# A minibinder for a Desulfovibrionaceae gamma-glutamylcyclotransferase family protein

A helical tryptophan is the landmark of this site on the target, a gamma-glutamylcyclotransferase family protein from Desulfovibrionaceae. The site also offers a histidine, several aliphatic side chains and some acidic ones. The binder has 66 residues. All structures and binding effects here come from computation, not experiment.

Target sequence: MAWDVFVYGTLRRGFCNHGWLGGAAFCGTATTARAYGLYLEAGIPYLAADEARYPVVGEVYRVTDAHTLAGLDDLEEHPQVYERRQTAVVMDADGEIRTAWVYFARRPPGVAMATGDFAALNRL

Starting binder: NHTDAEIKIMLLDYLEMRMGTVEAILAQPGLSDESREKFEEMFRRIERRYDATMAELAEILREEAQ

The predicted pose of the binder on its target:
């Protein structure tokens, strides 16, 4: 059993929660095929499904361990805070369209970012 | 790959960091009454989750000792 998971926030390489992915294989960088809203509150990003602002930048990991997926669900407080849903992402390397699991905030709090890339906060 | 206990320890570390972030926000001067109430509620919710996670870890460790 395998789950392709698209991560756009603190699970990305170089961010504090990256280790939660365990041994999941890095598939590459990607961008969501659709535009979404990306919100920020207290350093935590929240993806809004019902708002079309920017394509969202992230990374795809192939999770094959159900224990790892359950851990990600625990971290994200699924389904109370984030709801895991599938969406289309475009792989940066070759343009392949892939369906991936993404954690969408059920009630996105905070302030809308002026970008679809959480890492943009670090480029000042 | 992580064990059940390791996952709870990782979560506790993360929640502690989150509580520190919220405490820093609450310490800022000029915070509106509305924002203060929101972040105090956020802190209490994180604290409850921290306590619940500690209880889960304690149960895991008891089962492993048997």
């Amino acid at each position: 059993m395998a789950w392709d998971v698209f991560v756009y926030g603190t699970l990305r390489r170089g961010f504090c929660n990256h280790g939660w992915l365990g041994g999941a294989a890095f598939c590459g960088t990607a961008t969501t095929a659709r535009a979404y809203g990306l919100y920020l509150e207290a350093g935590i990003p929240y993806l809004a499904a019902d708002e079309a602002r920017y394509p969202v930048v992230g990374e795809v990991y192939r999770v094959t361990d159900a224990h790892t997926l359950a851990g990600l669900d625990d971290l994200e407080e699924h389904p109370q805070v984030y709801e895991r849903r599938q969406t289309a992402v475009v792989m940066d390397a070759d343009g392949e369209i892939r369906t991936a699991w993404v954690y969408f905030a059920r009630r996105p709090p905070g302030v809308a970012m002026a970008t679809g890339d959480f890492a943009a906060l670090n480029r000042l | 790959n992580h064990t059940d206990a390791e996952i709870k320890i990782m979560l506790l570390d993360y929640l502690e960091m989150r509580m520190g972030t919220v405490e820093a926000i609450l310490a800022q001067p000029g915070l509106s009454d509305e924002s203060r109430e929101k972040f105090e509620e956020m802190f209490r919710r994180i604290e409850r989750r921290y306590d619940a996670t500690m209880a889960e870890l304690a149960e895991i460790l008891r089962e492993e000792a048997q």

Along the binder's first helix, Ile7, Met10 and Leu11 meet target Trp20, and Tyr14 lies against target Asn17, Ile44 and Leu75. The second helix faces target Glu41, Asp74 and Glu77. Each round makes substitutions in the template, the best binder so far.

Round 1. Asp4 to Ala and Arg45 to Ala give a predicted loss, and the starting design remains the template. Asp4 gives up its hydrogen bond to target His67, and Arg45 its salt bridge to target Glu77. Neither alanine holds a contact. Binder Asn1 now touches target Asp65 and binder Arg49 bonds to the backbone of target Leu75, apparently too little to compensate.

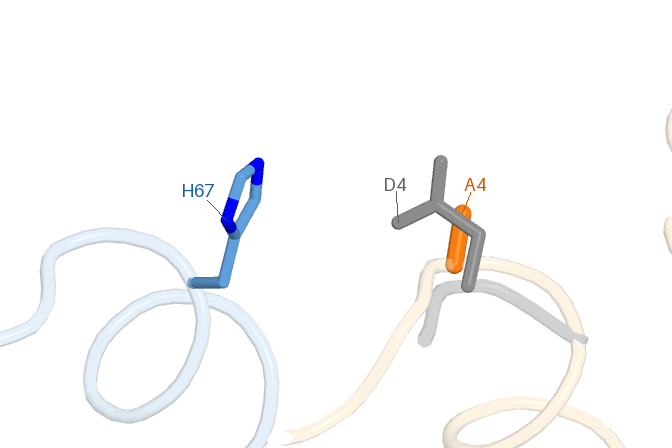
Asp4 to Ala beside target His67, with the old side chain gray, the new one orange and the target blue. In every panel, a dashed line is a polar contact in that particular model; a bond that most other predictions lack is treated as absent in the text.

Round 2. With Asn1 to Ser, Thr3 to Ser, Met42 to Leu and Ala52 to Arg, predicted affinity increases, and all four enter the template. The loop serines only graze the target, like their predecessors. In the second helix, Leu42 brushes target Glu41 and Ala42, whereas methionine rests against Glu41, and position 52 has no lasting contact before or after. The contacts do not explain the gain.

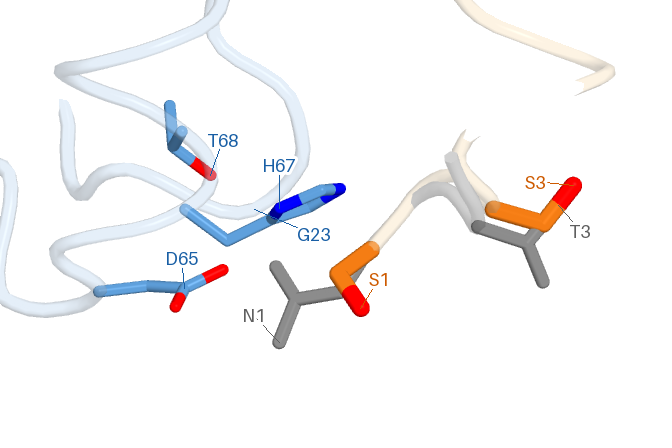
Asn1 to Ser and Thr3 to Ser, with target Gly23, Asp65, His67 and Thr68.

Round 3. Leu11 to Ile and Arg18 to Glu bring a large predicted loss and are dropped. In the template, Leu11 presses on target Trp20 and Arg18 on target Ile44. The variant cannot be placed reliably, so its contacts are unknown. Isoleucine's branch near the backbone may fit the tryptophan poorly, or glutamate may be repelled by this acidic site.

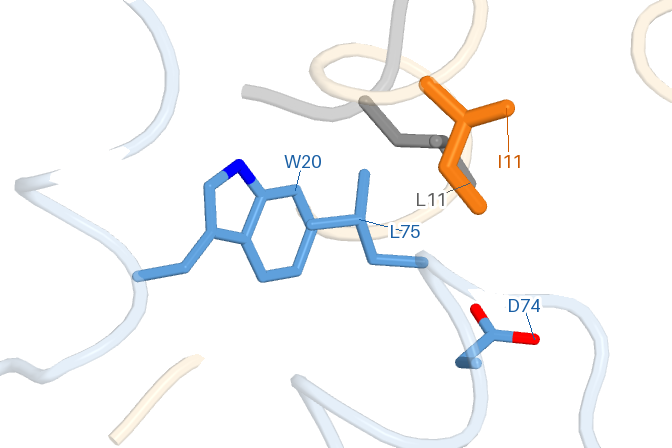
Leu11 to Ile, with target Trp20, Asp74 and Leu75.

Round 4. Lys8 to Gln, Thr21 to Tyr, Ile25 to Val and Leu42 to Tyr decrease predicted affinity sharply, so the template stands. No dependable binding mode emerges. Neutral glutamine cannot reproduce Lys8's salt bridge to target Asp74. Thr21 and Ile25 both rest on target Ala42, where tyrosine may be too bulky and valine too short.

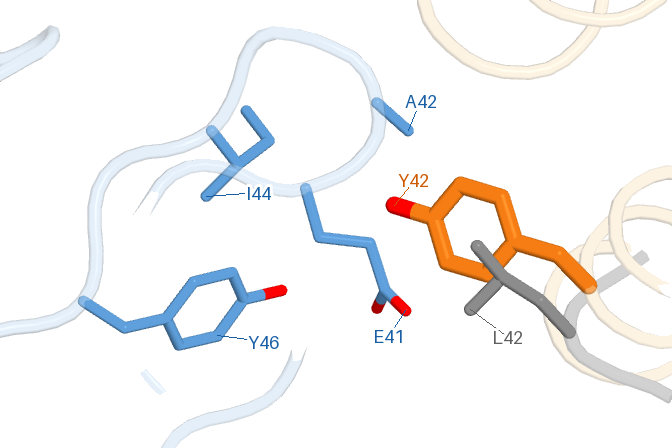
Leu42 to Tyr, with target Glu41, Ala42, Ile44 and Tyr46.

Round 5. Tyr14 to Arg, Arg18 to Ala, Phe39 to Tyr and Arg52 to Asp produce a large predicted loss, and none is kept. The bound arrangement is uncertain. Arginine would put a charge where Tyr14's ring meets target Ile44 and Leu75, and alanine would remove most of Arg18's reach toward Ile44. The added hydroxyl at binder position 39, next to target Glu41, could also contribute.

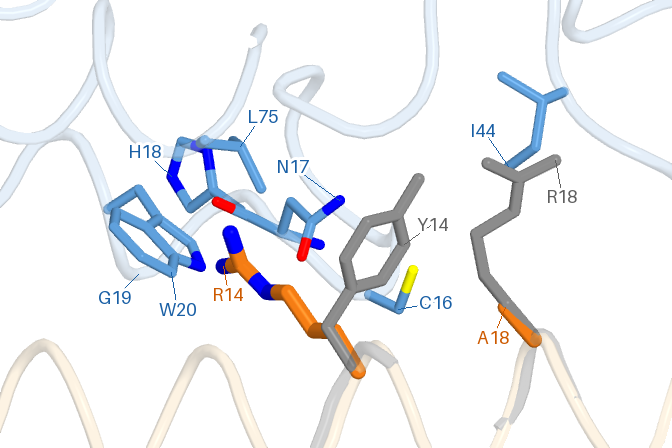
Tyr14 to Arg and Arg18 to Ala overlaid on the earlier pose, with target residues including Asn17, Trp20, Ile44 and Leu75.

Round 6. Ile7 to Phe and Tyr14 to Phe yield a large predicted gain, and both join the template. Phe7 keeps isoleucine's contacts with target Trp20 and His67 and extends to Gly71, whose lack of a side chain plausibly leaves room for a ring. Phe14 retains target Asn17, Ile44 and Leu75 and adds Cys16. Binder His2 also gains a hydrogen bond to the backbone of target Gly19. Fuller nonpolar packing is a likely reason, though neither substitution is tested alone.

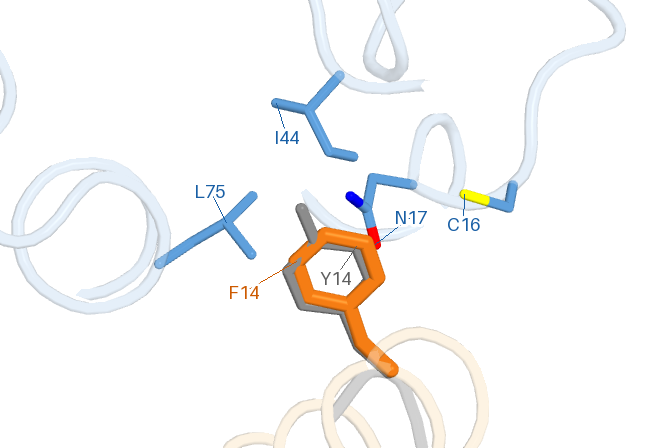
Tyr14 to Phe, with target Cys16, Asn17, Ile44 and Leu75.

Round 7. After His2 to Asn and Leu42 to Phe, predicted affinity decreases steeply, and the pair is discarded. The model finds no trustworthy placement. His2 ties the binder's opening loop to target Gly19 and His67 through hydrogen bonds, which asparagine may disturb. Alternatively, phenylalanine may crowd target Glu41 and Ala42, which Leu42 only skims.

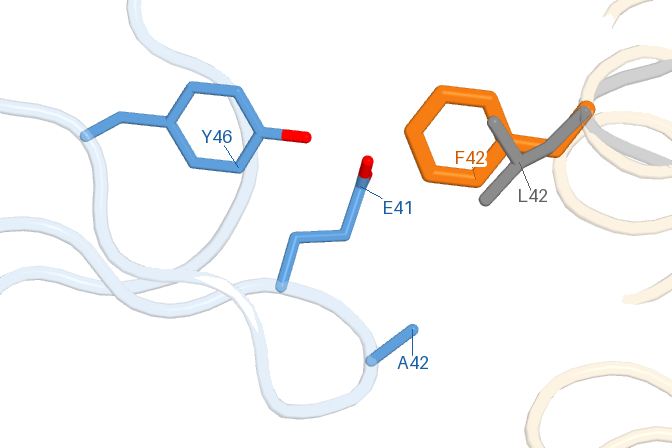
Leu42 to Phe overlaid on the earlier pose, with target Glu41, Ala42 and Tyr46.

Round 8. Phe7 to Arg, Ile9 to Glu, Gly20 to Asp and Met54 to Gln leave predicted affinity about level, and the template is retained. Arg7 loses target Gly71 but still lies along Trp20 and His67, and bonds to the His67 backbone. Binder His2 and Asp4 lose their hydrogen bonds to that histidine. The other substituted positions hold no contact before or after. Arginine's long chain and flat end may partly stand in for a ring.

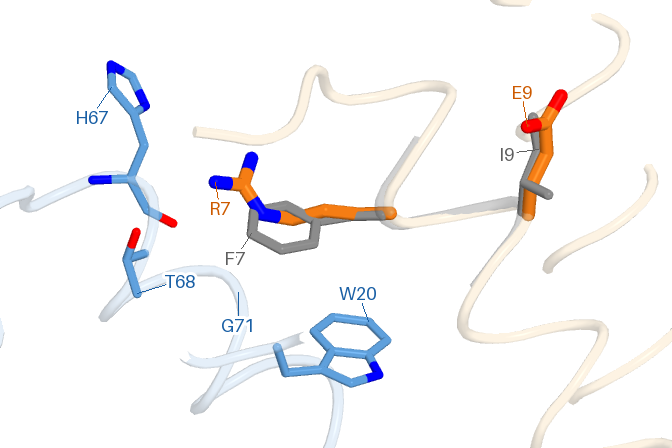
Phe7 to Arg and Ile9 to Glu, with target Trp20, His67, Thr68 and Gly71.

Round 9. Phe14 to Leu and Phe39 to Ile cause a large predicted loss and are set aside. The variant has no well-defined position on the target. Both replacements are hydrophobic, which suggests that size and shape matter too: leucine may underfill Phe14's space between target Cys16, Asn17, Ile44 and Leu75, or isoleucine may miss Phe39's contact with target Glu41.

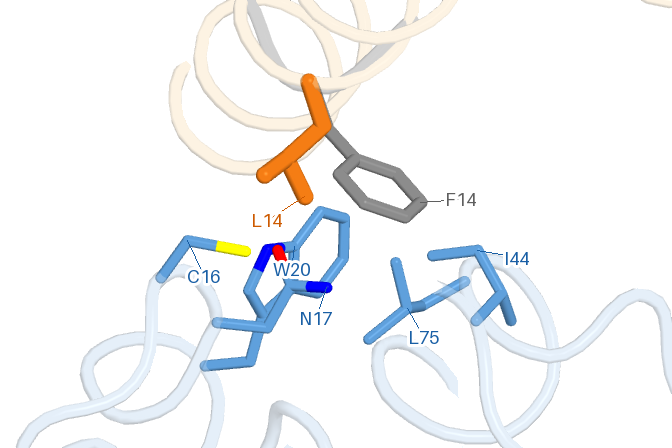
Phe14 to Leu overlaid on the earlier pose, with target Cys16, Asn17, Trp20, Ile44 and Leu75.

Round 10. For Asp4 to Leu, Met17 to Tyr, Arg18 to Glu and Leu42 to Pro, the predicted loss is large, and the template holds. Leu4 lacks the hydrogen bond to target His67, Tyr17 loses methionine's packing against target Cys16, and Glu18 scarcely reaches target Ile44. Pro42 forfeits leucine's light contacts and, lacking a backbone amide hydrogen, may distort the second helix.

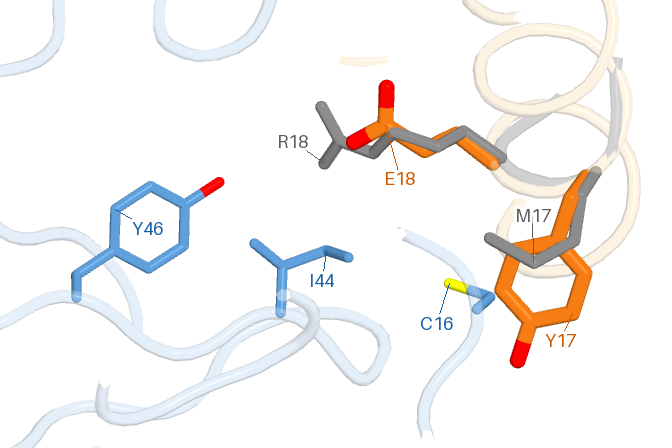
Arg18 to Glu and Met17 to Tyr, with target Cys16, Ile44 and Tyr46.

Round 11. Asp4 to Tyr, Met10 to Tyr, Phe14 to Asp and Leu42 to Phe decrease predicted affinity greatly, and none carries forward. No reliable complex is obtained. Aspartate would place a charge against nonpolar target Ile44 and Leu75, usually a costly arrangement. Asp4's bond to target His67 and Met10's fit against target Trp20 are also at risk.

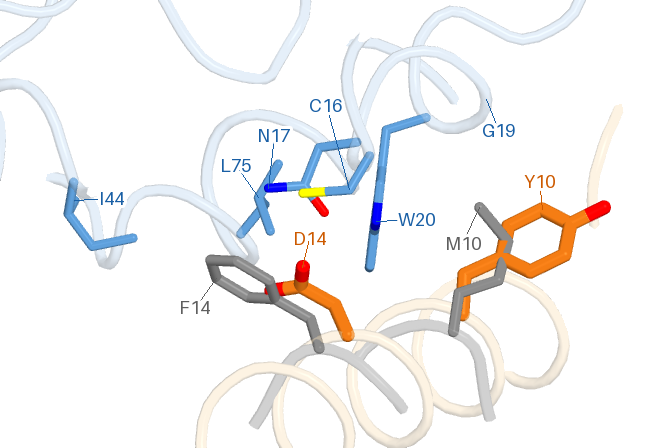
Phe14 to Asp and Met10 to Tyr, with target residues including Cys16, Trp20, Ile44 and Leu75.

Round 12. Ser3 to Arg, Arg18 to Met, Arg45 to Tyr and Arg49 to Pro lead to a heavy predicted loss, leaving the template as it is. The variant's placement is unresolved. In the template, Arg45 and Arg49 both pair with target Glu77, and Arg49 bonds to the backbone of target Asp74 and Leu75. Removing those charges probably hurts, and proline may also bend the helix.

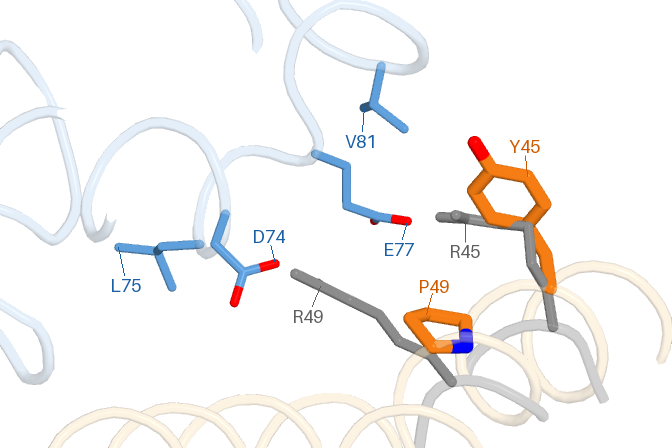
Arg49 to Pro and Arg45 to Tyr overlaid on the earlier pose, with target Asp74, Leu75, Glu77 and Val81.

Round 13. With His2 to Ser, Met17 to Lys, Arg18 to Val and Val22 to Phe, predicted affinity decreases sharply, and the set is rejected. Without a credible bound structure, only the old contacts offer clues. The substitutions may disrupt His2's hydrogen bonds, Met17's packing against target Cys16 or Arg18's against target Ile44. They also add bulk where Val22 just reaches target Ala42.

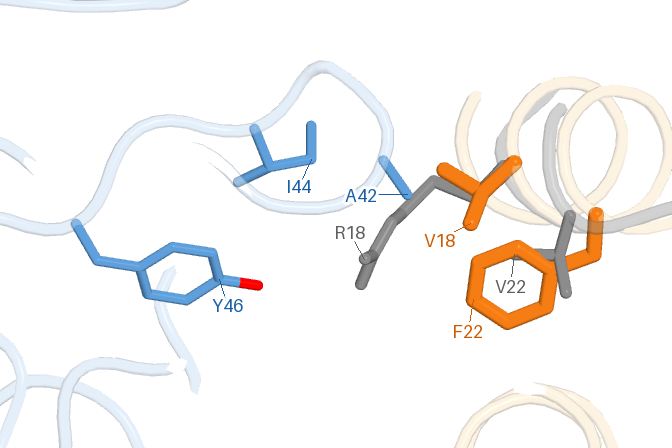
Arg18 to Val and Val22 to Phe overlaid on the earlier pose, with target Ala42, Ile44 and Tyr46.

Round 14. Phe14 to Tyr and Thr21 to Val leave predicted affinity essentially unchanged and are not adopted. Tyr14 touches the same target residues as phenylalanine, and Val21, similar in shape to threonine, stays on target Ala42. Binder Met17 loses its contact with target Cys16. The hydroxyl at position 14 seems tolerated, which hints that Phe7 matters more in round 6, although Val21 clouds the comparison.

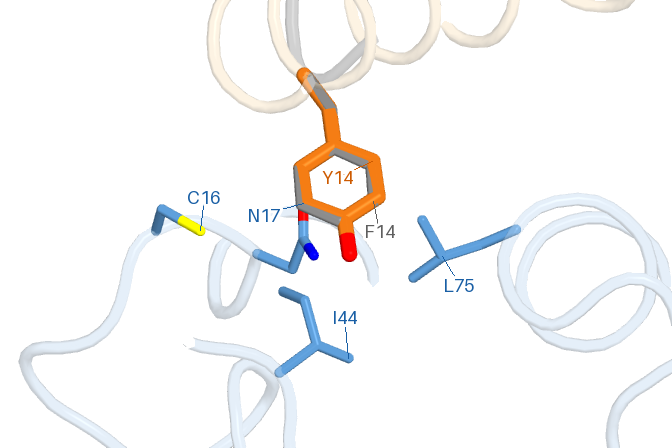
Phe14 to Tyr, with target Cys16, Asn17, Ile44 and Leu75.

Round 15. Asp4 to Gln and Thr21 to Glu result in a predicted loss, so the template stays. Gln4 leans on target His67 without aspartate's hydrogen bond, and Glu21 has only a glancing contact with target Ala42, where threonine packs. Both positions seem to suit their shorter side chains.

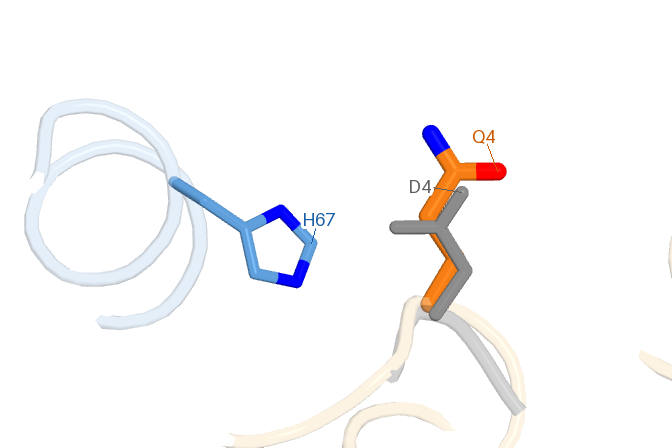
Asp4 to Gln, with target His67.

Round 16. His2 to Asn and Phe7 to Ser give a large predicted loss, and neither is retained. The model cannot settle on a binding mode. Serine is probably too small to span target Trp20, His67 and Gly71 as Phe7 does. However, His2 to Asn also appears in round 7, so disturbed hydrogen bonds in the loop could be responsible.

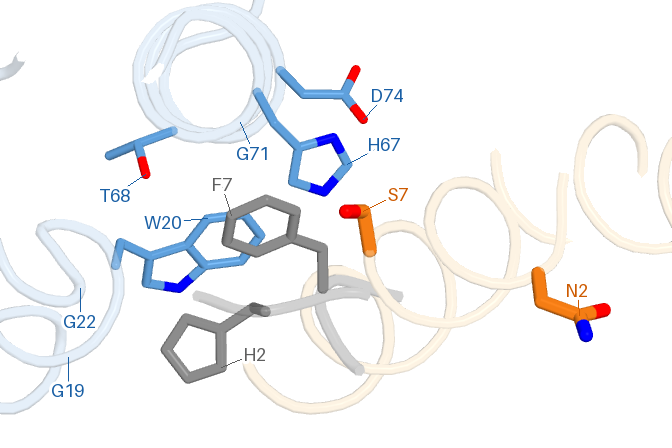
Phe7 to Ser and His2 to Asn, with target residues including Gly19, Trp20, His67 and Gly71.

Round 17. Under Arg18 to Glu and Ile25 to Leu, predicted affinity decreases greatly, and the template is kept. The original residues lie against target Ile44 and Ala42, respectively, while the variant has no secure placement. Glu18 accompanies a large loss in rounds 3 and 10 as well, consistent with lost packing or charge repulsion, but it is never tested alone.

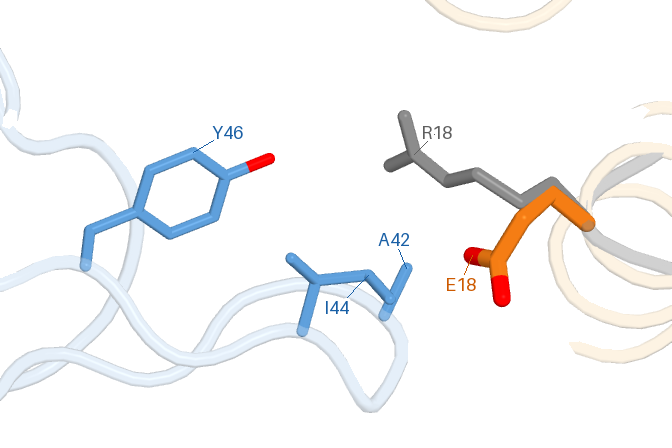
Arg18 to Glu overlaid on the earlier pose, with target Ala42, Ile44 and Tyr46.

The best design overall is the template from round 6, a large predicted gain over the start with a confidently modelled interface. It carries Asn1 to Ser, Thr3 to Ser, Ile7 to Phe, Tyr14 to Phe, Met42 to Leu and Ala52 to Arg.

Final binder: SHSDAEFKIMLLDFLEMRMGTVEAILAQPGLSDESREKFEELFRRIERRYDRTMAELAEILREEAQ

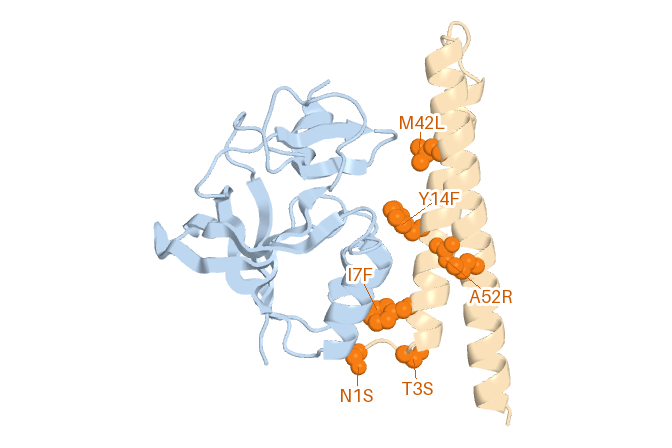
The final complex, with the target pale blue, the binder pale orange and side chains that differ from the start as orange spheres.

The predictions favor a binder whose first helix covers the target's nonpolar surface. Binder Phe7, Met10 and Leu11 gather on target Trp20. Position 7 suits a large side chain, with phenylalanine in the best design and arginine tolerated in one combination. Position 14 suits an aromatic ring, phenylalanine or tyrosine, against target Cys16, Asn17, Ile44 and Leu75. Farther along, the binder's long Met17 and Arg18 reach target Cys16 and Ile44, while Ile25 and a compact threonine or valine at 21 cover target Ala42.

Polar contacts border this surface. Binder His2 bonds to target Gly19 and His67, and Asp4 to the same histidine. On the second helix, Arg45 and Arg49 supply positive charge to target Glu77, and Phe39 rests on target Glu41.

Because substitutions always come in groups, the warnings are inferences. The predictions disfavor a small residue at binder position 7, a charged or aliphatic one at 14, glutamate at 18 or 21, an aromatic ring at 42, proline within the second helix, and replacement of His2, Asp4 or the arginines at the interface.